The target is endonuclease III, a DNA repair enzyme that removes oxidized pyrimidines. The site covers its N-terminal helix, the loop after it, a nearby helix and a stretch near the C-terminus.

Target sequence: MLTQKQIRFCLDEMKKMFPYAQCELTHKNPFELVIAVLLSAQCTDNLVNKVTRPLFQKYKAPEDYLAVPLEELQEDIKSIGLYRNKAKNIRKLCAMLIEDYGGIVPKSKTELMKLAGVGRKTANVVASVAFDKPAIAVDTHVERVSKRLGICRWKDSVTEVEETLMRKIPKSEWSETHHRMIFFGRYHCKARNPNCMECPLLEVCREGQKRMKKRKEVNA

Starting design, a 65-residue minibinder with three helices: NDFENYLRGGPYSPASQARRRRMRIRGYRIELESILRRLANTDDPEIRRELIERFELVLEILAAQ

Co-folded model of the target and the binder:
């Protein structure tokens, strides 16, 4: 496991590498963000943005999603994986917003998590990005990076990863660290064939050093 | 040998610092590419203005390298 000094080194180097990492999902308001994040499950942000470009022109408010047959919404998002369930969840979420929240996306993580299709990760993203609340959302990139670096243990659940990151990272840095970990994992420390030899964190990353030693033995 | 020499110098050796400088520059390029992809997928003038401003900010950092 990394020491706090080594964790600080990792955070500082990710900041130097990705000084302006931010949410890559296009949105004008909290409602558009919630929809975009729901669509983004198991999908690239680039594909989501291509879908939401026309989608957000057609559907402006929660009522608009309920005004069409479910099959029409499914067709509008059909290029997105899991689109049938996502369309159902979007319509349920829109009904809940109208009925329980006056058509307004709630700001608190607790209320966000009551919405259909909104789990802990989605609630953290919306709270952080739309409402400027300190949060660390744990997606596949954050989980992979934190486990590979040894900030979290390999067997940690998503909830344990989130709790550990919140404990080991200053609260004022949670949201920016979240974006940098996503960029680091998405564009550098990839799931397959990470480029550990060029990694800025190689000197503290046991997984990276293990992979480099193994590559050298095979190439010998 | 190159790998072990790389590690022996620690995180602040000239070789490690050179690697980090190269990776910072790569990071800036990745941010620019991200902004360009987002620009290609939005017509909203306010979103586009913010993206262009950020693109210029990252370019300034890159040019200072």
């Amino acid at each position: 496991m990394l020491t706090q000094k080594q964790i600080r080194f990792c955070l500082d180097e990710m900041k130097k590498m990705f000084p302006y990492a931010q949410c890559e999902l296009t949105h004008k308001n909290p409602f558009e963000l919630v929809i975009a994040v729901l669509l983004s499950a198991q999908c690239t942000d680039n594909l989501v943005n291509k879908v939401t470009r026309p989608l957000f022109q057609k559907y402006k408010a929660p009522e608009d999603y309920l005004a069409v047959p479910l099959e029409e919404l499914q067709e509008d998002i059909k290029s997105i994986g899991l689109y049938r369930n996502k369309a159902k969840n979007i319509r349920k979420l829109c009904a809940m917003l109208i009925e329980d929240y006056g058509g307004i996306v709630p700001k608190s993580k607790t209320e966000l998590m009551k919405l259909a299709g909104v789990g802990r990760k989605t609630a953290n993203v919306v709270a952080s990005v739309a409402f400027d609340k300190p949060a660390i959302a744990v997606d596949t990139h954050v989980e992979r990076v934190s486990k590979r670096l040894g900030i979290c243990r390999w067997k940690d659940s998503v909830t344990e990863v989130e709790e550990t990151l919140m404990r080991k990272i200053p609260k004022s840095e949670w949201s920016e660290t979240h974006h940098r970990m996503i960029f680091f994992g998405r564009y550098h420390c990839k799931a397959r064939n990470p480029n550990c030899m060029e990694c800025p964190l190689l000197e503290v990353c046991r997984e990276g050093q293990k992979r480099m030693k193994k590559r050298k033995e095979v190439n010998a | 040998n190159d790998f072990e020499n790389y590690l022996r110098g620690g995180p602040y050796s000239p070789a490690s610092q050179a690697r980090r400088r190269r990776m910072r520059i790569r990071g800036y390029r990745i941010e620019l590419e991200s902004i360009l992809r987002r620009l290609a997928n939005t017509d909203d003038p306010e979103i586009r203005r913010e993206l262009i401003e950020r693109f210029e900010l990252v370019l300034e950092i890159l040019a200072a390298q």

All structures and outcomes here were predicted computationally, and none was tested in the lab. Each variant was built on and compared with the best design so far, called the reference. Changes always refer to binder residues.

## Variant 1: Y28L, R54M

Tyr28 in helix 2 touched target Pro19, while Arg54 in helix 3 lay against target Tyr20 and hydrogen-bonded to its backbone. In the prediction, the pair seemed binding-neutral. Leu28 kept its contact, and Met54 lost the hydrogen bond but met target Tyr20 and Gln22, so packing may have compensated.

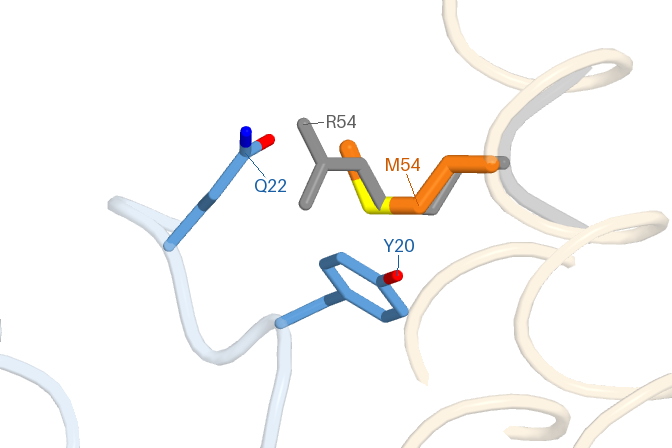
R54M beside target Tyr20 and Gln22, with the old side chain gray, the new one orange and target residues blue. Only one of the repeated predictions is pictured each time, with dashes for its possible hydrogen bonds; the text goes by what most predictions agree on, which may be fewer bonds.

## Variant 2: R38Q, I61L

Arg38 in helix 2 touched target Glu24 and hydrogen-bonded to Gln22 and the Cys23 backbone; Ile61 in helix 3 touched target Tyr20. Predicted binding improved, and this became the reference. Gln38 kept only the Glu24 contact, while Leu61 added target Pro19. Wider nonpolar coverage of the loop may have helped, though neither change was tested alone.

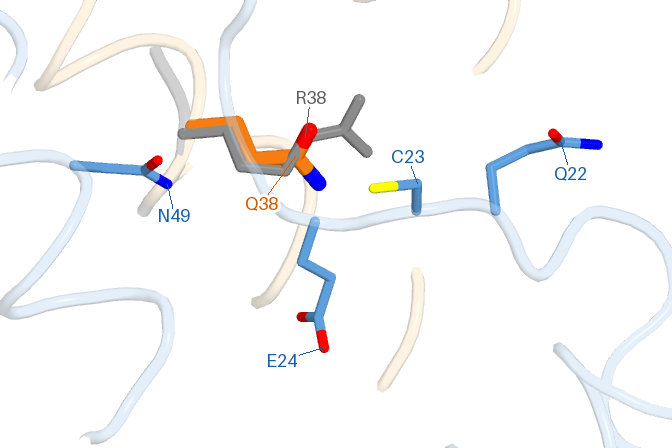
R38Q near target Gln22, Cys23 and Glu24.

## Variant 3: N1S, I47V

Terminal Asn1 had no steady partner, and Ile47 in helix 3 rested on target Thr26 and Lys28. Taking on both changes left predicted binding unchanged. Ser1 reached target Lys216 and Val47 let go of Thr26, apparently a dispensable contact.

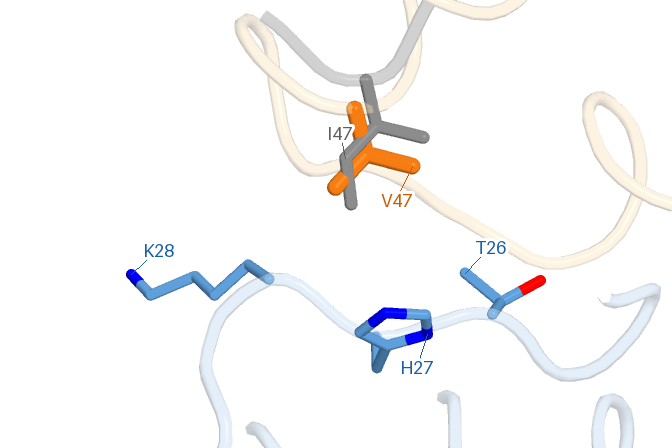
I47V beside target Thr26, His27 and Lys28.

## Variant 4: Y28H, E31F

Tyr28 touched target Pro19. Glu31, in helix 2, lay against target Phe18, Tyr20 and Phe183 and hydrogen-bonded to the Tyr20 and Ala21 backbone. The modelled effect looked neutral. His28 still met Pro19, and Phe31 contacted Tyr20, Ala21 and Phe183, perhaps offsetting the lost hydrogen bonds with nonpolar surface.

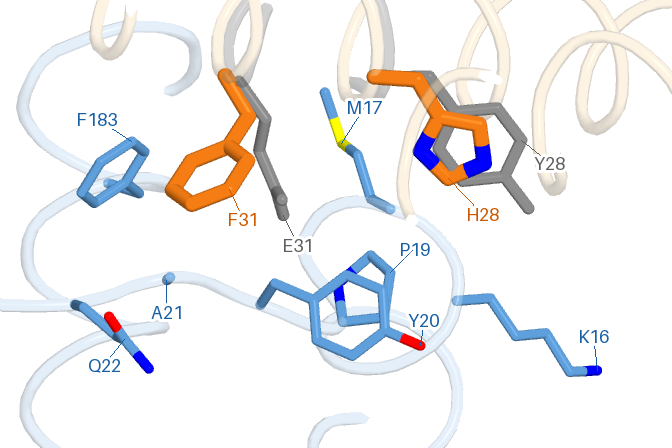
E31F and Y28H among target Pro19, Tyr20, Ala21 and Phe183.

## Variant 5: N1S, E31M, I47V

This combined the changes at free Asn1 and at Ile47, beside target Thr26 and Lys28, with replacement of loop-bound Glu31. Computed binding held steady. Val47 again kept only Lys28, while Met31 lay against target Phe18, Pro19, Tyr20 and Phe183, another sign that the glutamate's hydrogen bonds were replaceable.

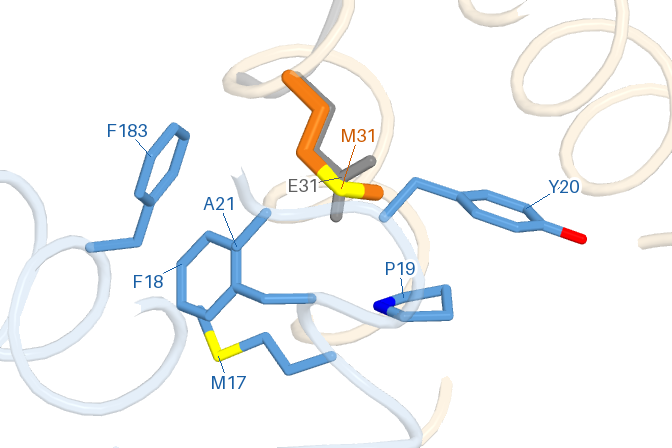
E31M among target Phe18, Pro19, Tyr20 and Phe183.

## Variant 6: N1P, L7F, G10S

Asn1 was unengaged, Leu7 in helix 1 touched target Glu203 and Gln209, and loop residue Gly10 grazed Glu203. With these changes, the binder was expected to bind about as before. Phe7 added target Leu202 and Val204 to no evident benefit, and Pro1 and Ser10 gained nothing.

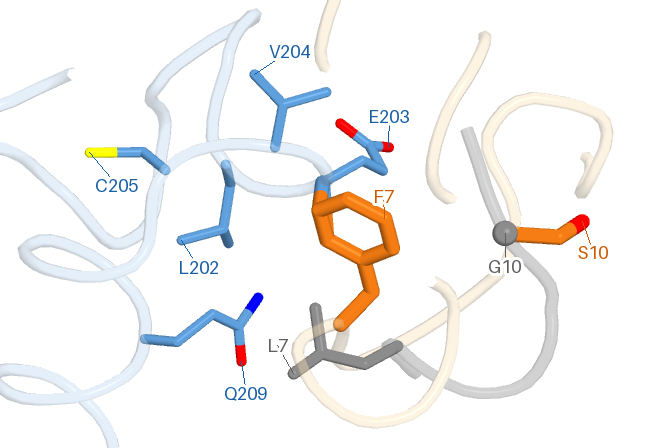
L7F and G10S near target Leu202, Glu203, Val204 and Gln209.

## Variant 7: N1S, P11E, I47V

Pro11, in the first loop, sat on target Phe9; Asn1 was free, and Ile47 touched target Thr26 and Lys28. The set seemed to help predicted binding and became the reference, joining R38Q and I61L.

Glu11 had no steady partner, Val47 kept Lys28, and Ser1 grazed target Glu203, which now hydrogen-bonded to the backbone of binder Asp2 instead of to Ser16. Since variant 3 was neutral, P11E appears to have made the difference in this combination. It may have let helix 1 settle differently, but the contacts don't establish why it helped.

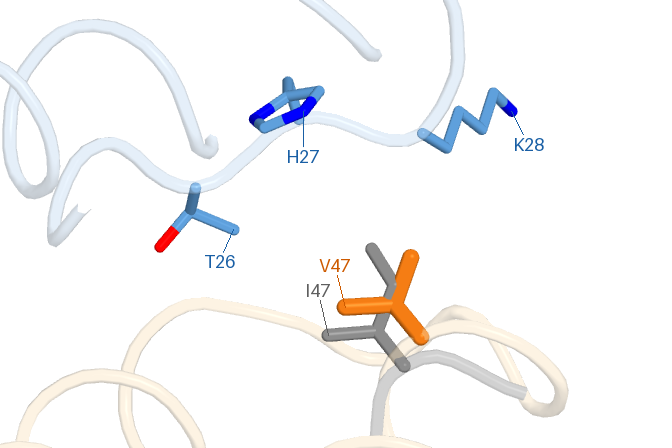
I47V next to target Thr26, His27 and Lys28.

## Variant 8: F3W, S34Y

Phe3 in helix 1 nestled among target Lys5, Gln6, Phe9 and Val204. Ser34 in helix 2 hydrogen-bonded to target Glu24 and touched Phe183. Predicted binding deteriorated sharply. The binder could not be placed reliably, so crowding by either larger ring is only a guess.

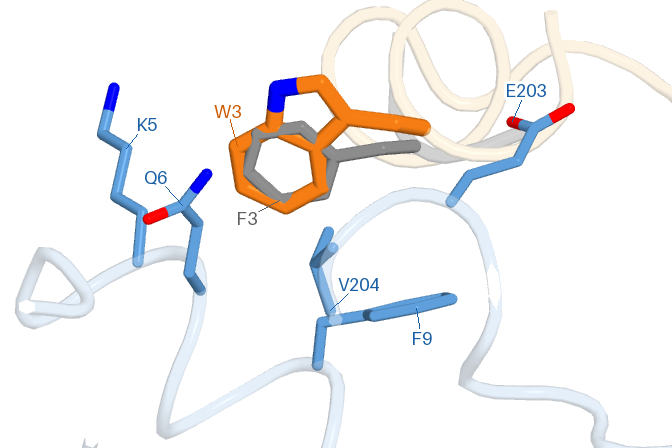
F3W with target Lys5, Gln6, Phe9 and Val204.

## Variant 9: F3M, E31G, V47I

Phe3 sat on the target's N-terminal helix, Glu31 on its Tyr20 loop and Val47 on its Lys28. Adopting these changes made no clear difference to predicted binding. Met3 kept most of its contacts, and Ile47 regained target Thr26. The backbones of binder Gly31 and Gly27 hydrogen-bonded to Tyr20, possibly covering for the missing side chain.

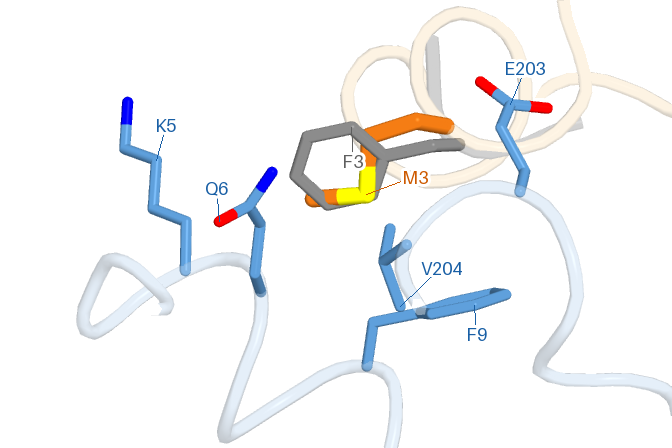
F3M beside target Lys5, Gln6, Phe9 and Glu203.

## Variant 10: R22I, R54K

Arg22 in helix 2 formed a salt bridge with target Glu198, and Arg54 lay against target Tyr20 and Gln22. The prediction looked binding-neutral. Ile22 made no lasting contact, but binder Arg26 took over the bridge, which may have cushioned the loss. Lys54 left Tyr20 and hydrogen-bonded to Gln22.

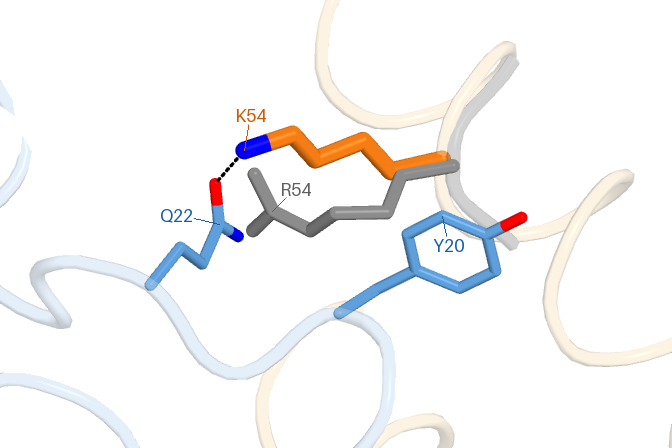
R54K beside target Tyr20 and Gln22.

## Variant 11: Y12L, G27Y, N41L

Loop residue Tyr12 hydrogen-bonded to target Glu13. In helix 2, Gly27 skimmed target Met17 and Phe18, and Asn41 touched target Asn49. Modelled binding fell far below the reference.

Leu12 lost its partner, Leu41 added target Lys50, and Tyr27 pressed against target Met17, Phe18 and His188. Binder Met23 came off Met17 and binder Ile30 off Phe18, suggesting that the new ring propped the helix away, although the other changes may share the blame.

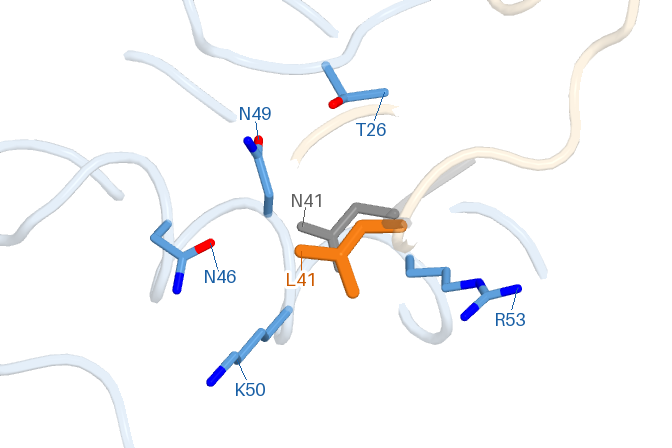
N41L near target Asn46, Asn49 and Lys50.

## Variant 12: F3V, L7K, L57R

Phe3 and Leu7 both leaned on the target's N-terminal helix, and Leu57 in helix 3 touched target Tyr20. The result was a predicted loss of binding. Val3 kept only target Phe9, Lys7 merely brushed target Lys5, and Arg57 stayed on Tyr20. Thinner packing by helix 1, with like charges nearby, is a plausible cause.

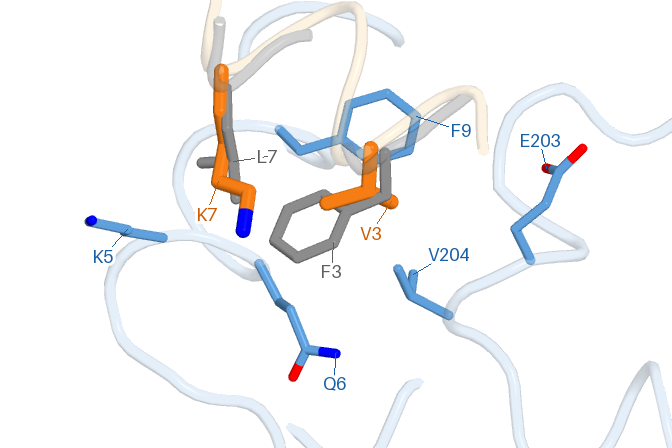
F3V and L7K facing target Lys5, Gln6 and Phe9.

## Variant 13: A40N, N41D, L61V

Ala40, near the end of helix 2, hydrogen-bonded through its backbone to target Arg53. Asn41 touched target Asn49, and Leu61 covered target Pro19 and Tyr20. The computed effect seemed neutral. Asn40 kept the backbone bond, Asp41 added target Thr26, and Val61 lost Pro19, so that contact was apparently not essential.

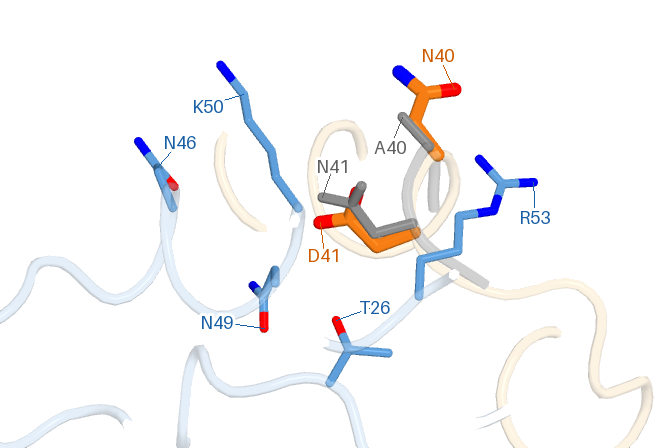
N41D and A40N near target Thr26, Asn49 and Arg53.

## Variant 14: E31R, S34E

Glu31 held the backbone of the target loop, and Ser34 hydrogen-bonded to target Glu24. Predicted binding dropped steeply versus the reference. Arg31 formed a salt bridge with Glu24, binder Arg37 lost its own, and Glu34 put a negative charge beside that same acid. Binder Ile30 also left target Phe18 and Phe183. Repulsion and disturbed packing probably both contributed.

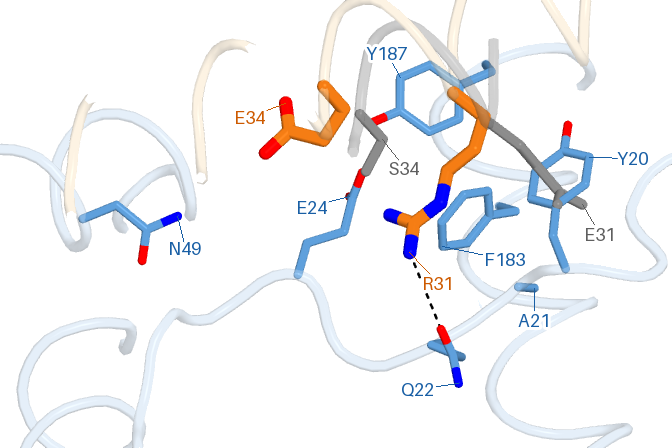
E31R and S34E around target Tyr20, Gln22, Glu24 and Phe183.

## Variant 15: Y6E, G27M

Tyr6 in helix 1 lay along target Arg8, Phe9 and Asp12, hydrogen-bonding to the last, while Gly27 skimmed target Met17 and Phe18. With both changes, the binder was expected to bind more weakly. Glu6 kept Phe9 but sat near target Asp12 and Glu13, where repulsion is likely. Met27 contacted Met17 and Phe18, yet binder Ile30 again lost Phe18, hinting at crowding as in variant 11.

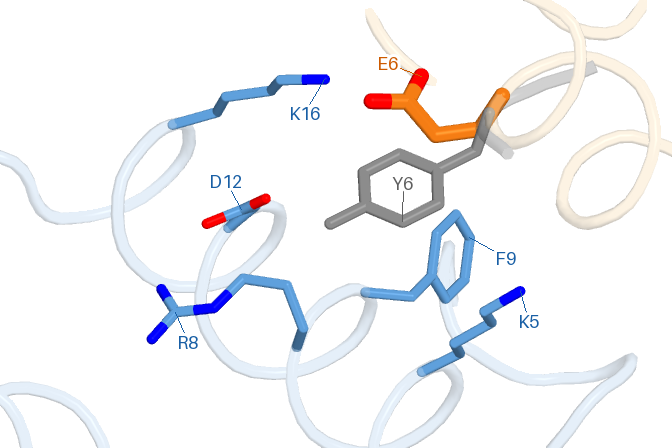
Y6E beside target Arg8, Phe9 and Asp12.

## Variant 16: D2E, E31K, V58A

Asp2 in helix 1 met target Glu203, Glu31 sat among target Phe18, Tyr20 and Phe183, and Val58 in helix 3 touched Tyr20. The set seemed to hurt predicted binding badly. Glu2 kept its backbone bond, Lys31 retained only Tyr20, and Ala58 lost contact. As in variant 14, a positive side chain at 31 may have fitted poorly, though reduced packing around Tyr20 could also explain it.

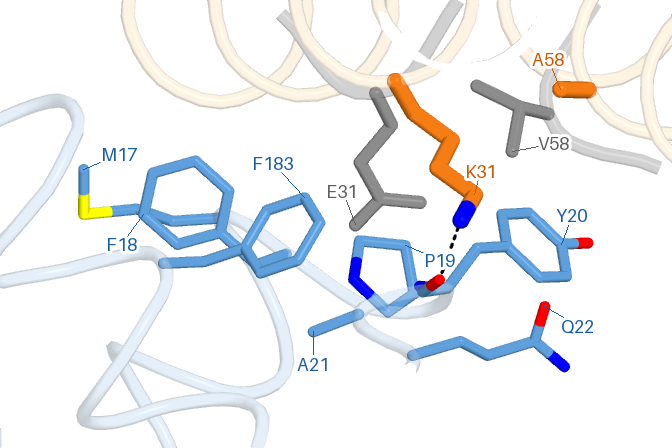
E31K and V58A around target Phe18, Pro19, Tyr20 and Phe183.

## Variant 17: I30V, D44N

Ile30 in helix 2 rested on target Phe18, Phe183 and Tyr187, and loop residue Asp44 touched target Lys28. Predicted binding held steady. Both replacements kept those contacts, suggesting that valine was large enough and the charge at 44 unnecessary.

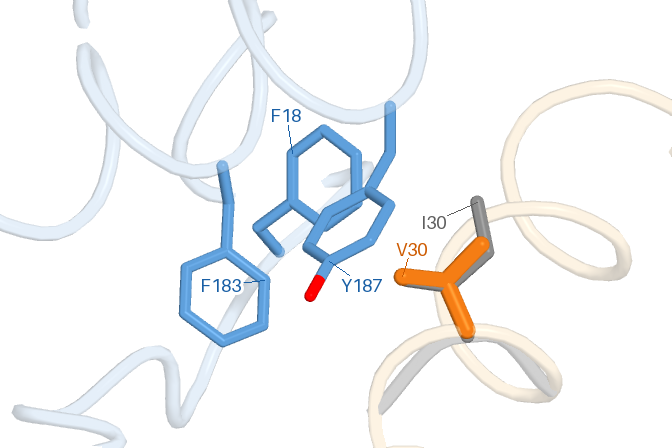
I30V against target Phe18, Phe183 and Tyr187.

## The final design and what the target wants

Variant 7 was the best overall, with better predicted binding than the start and a confidently modelled interface. It carried N1S, P11E, R38Q, I47V and I61L.

Final sequence: SDFENYLRGGEYSPASQARRRRMRIRGYRIELESILRQLANTDDPEVRRELIERFELVLELLAAQ

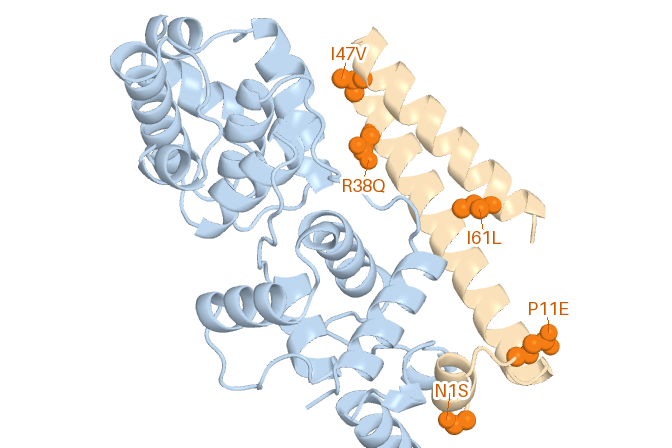
The final complex, with the target pale blue, the binder pale orange and side chains changed from the start as orange spheres.

The predictions favored a helix 2 lying close to the target, with glycine at 27 and a branched nonpolar residue at 30 on target Phe18, Phe183 and Tyr187. Binder Ser34 and Arg37 supplied polar partners for target Glu24, while binder positions 54, 57, 58 and 61 surrounded target Tyr20. Against the target's N-terminal helix, the favored binder residues were phenylalanine or methionine at 3, tyrosine at 6 and a nonpolar side chain at 7. The gains came with glutamine at 38 plus leucine at 61, and with glutamate replacing proline at 11.

Binder position 31 accepted glutamate, phenylalanine, methionine or glycine, but both variants with a positive charge there fared far worse. The predictions also argued against bulk at 27, a large or acidic residue at 34, an acid at 6, and thinner packing at 3, 7 or 58. Each of these came with other changes, so they remain suspects rather than isolated causes.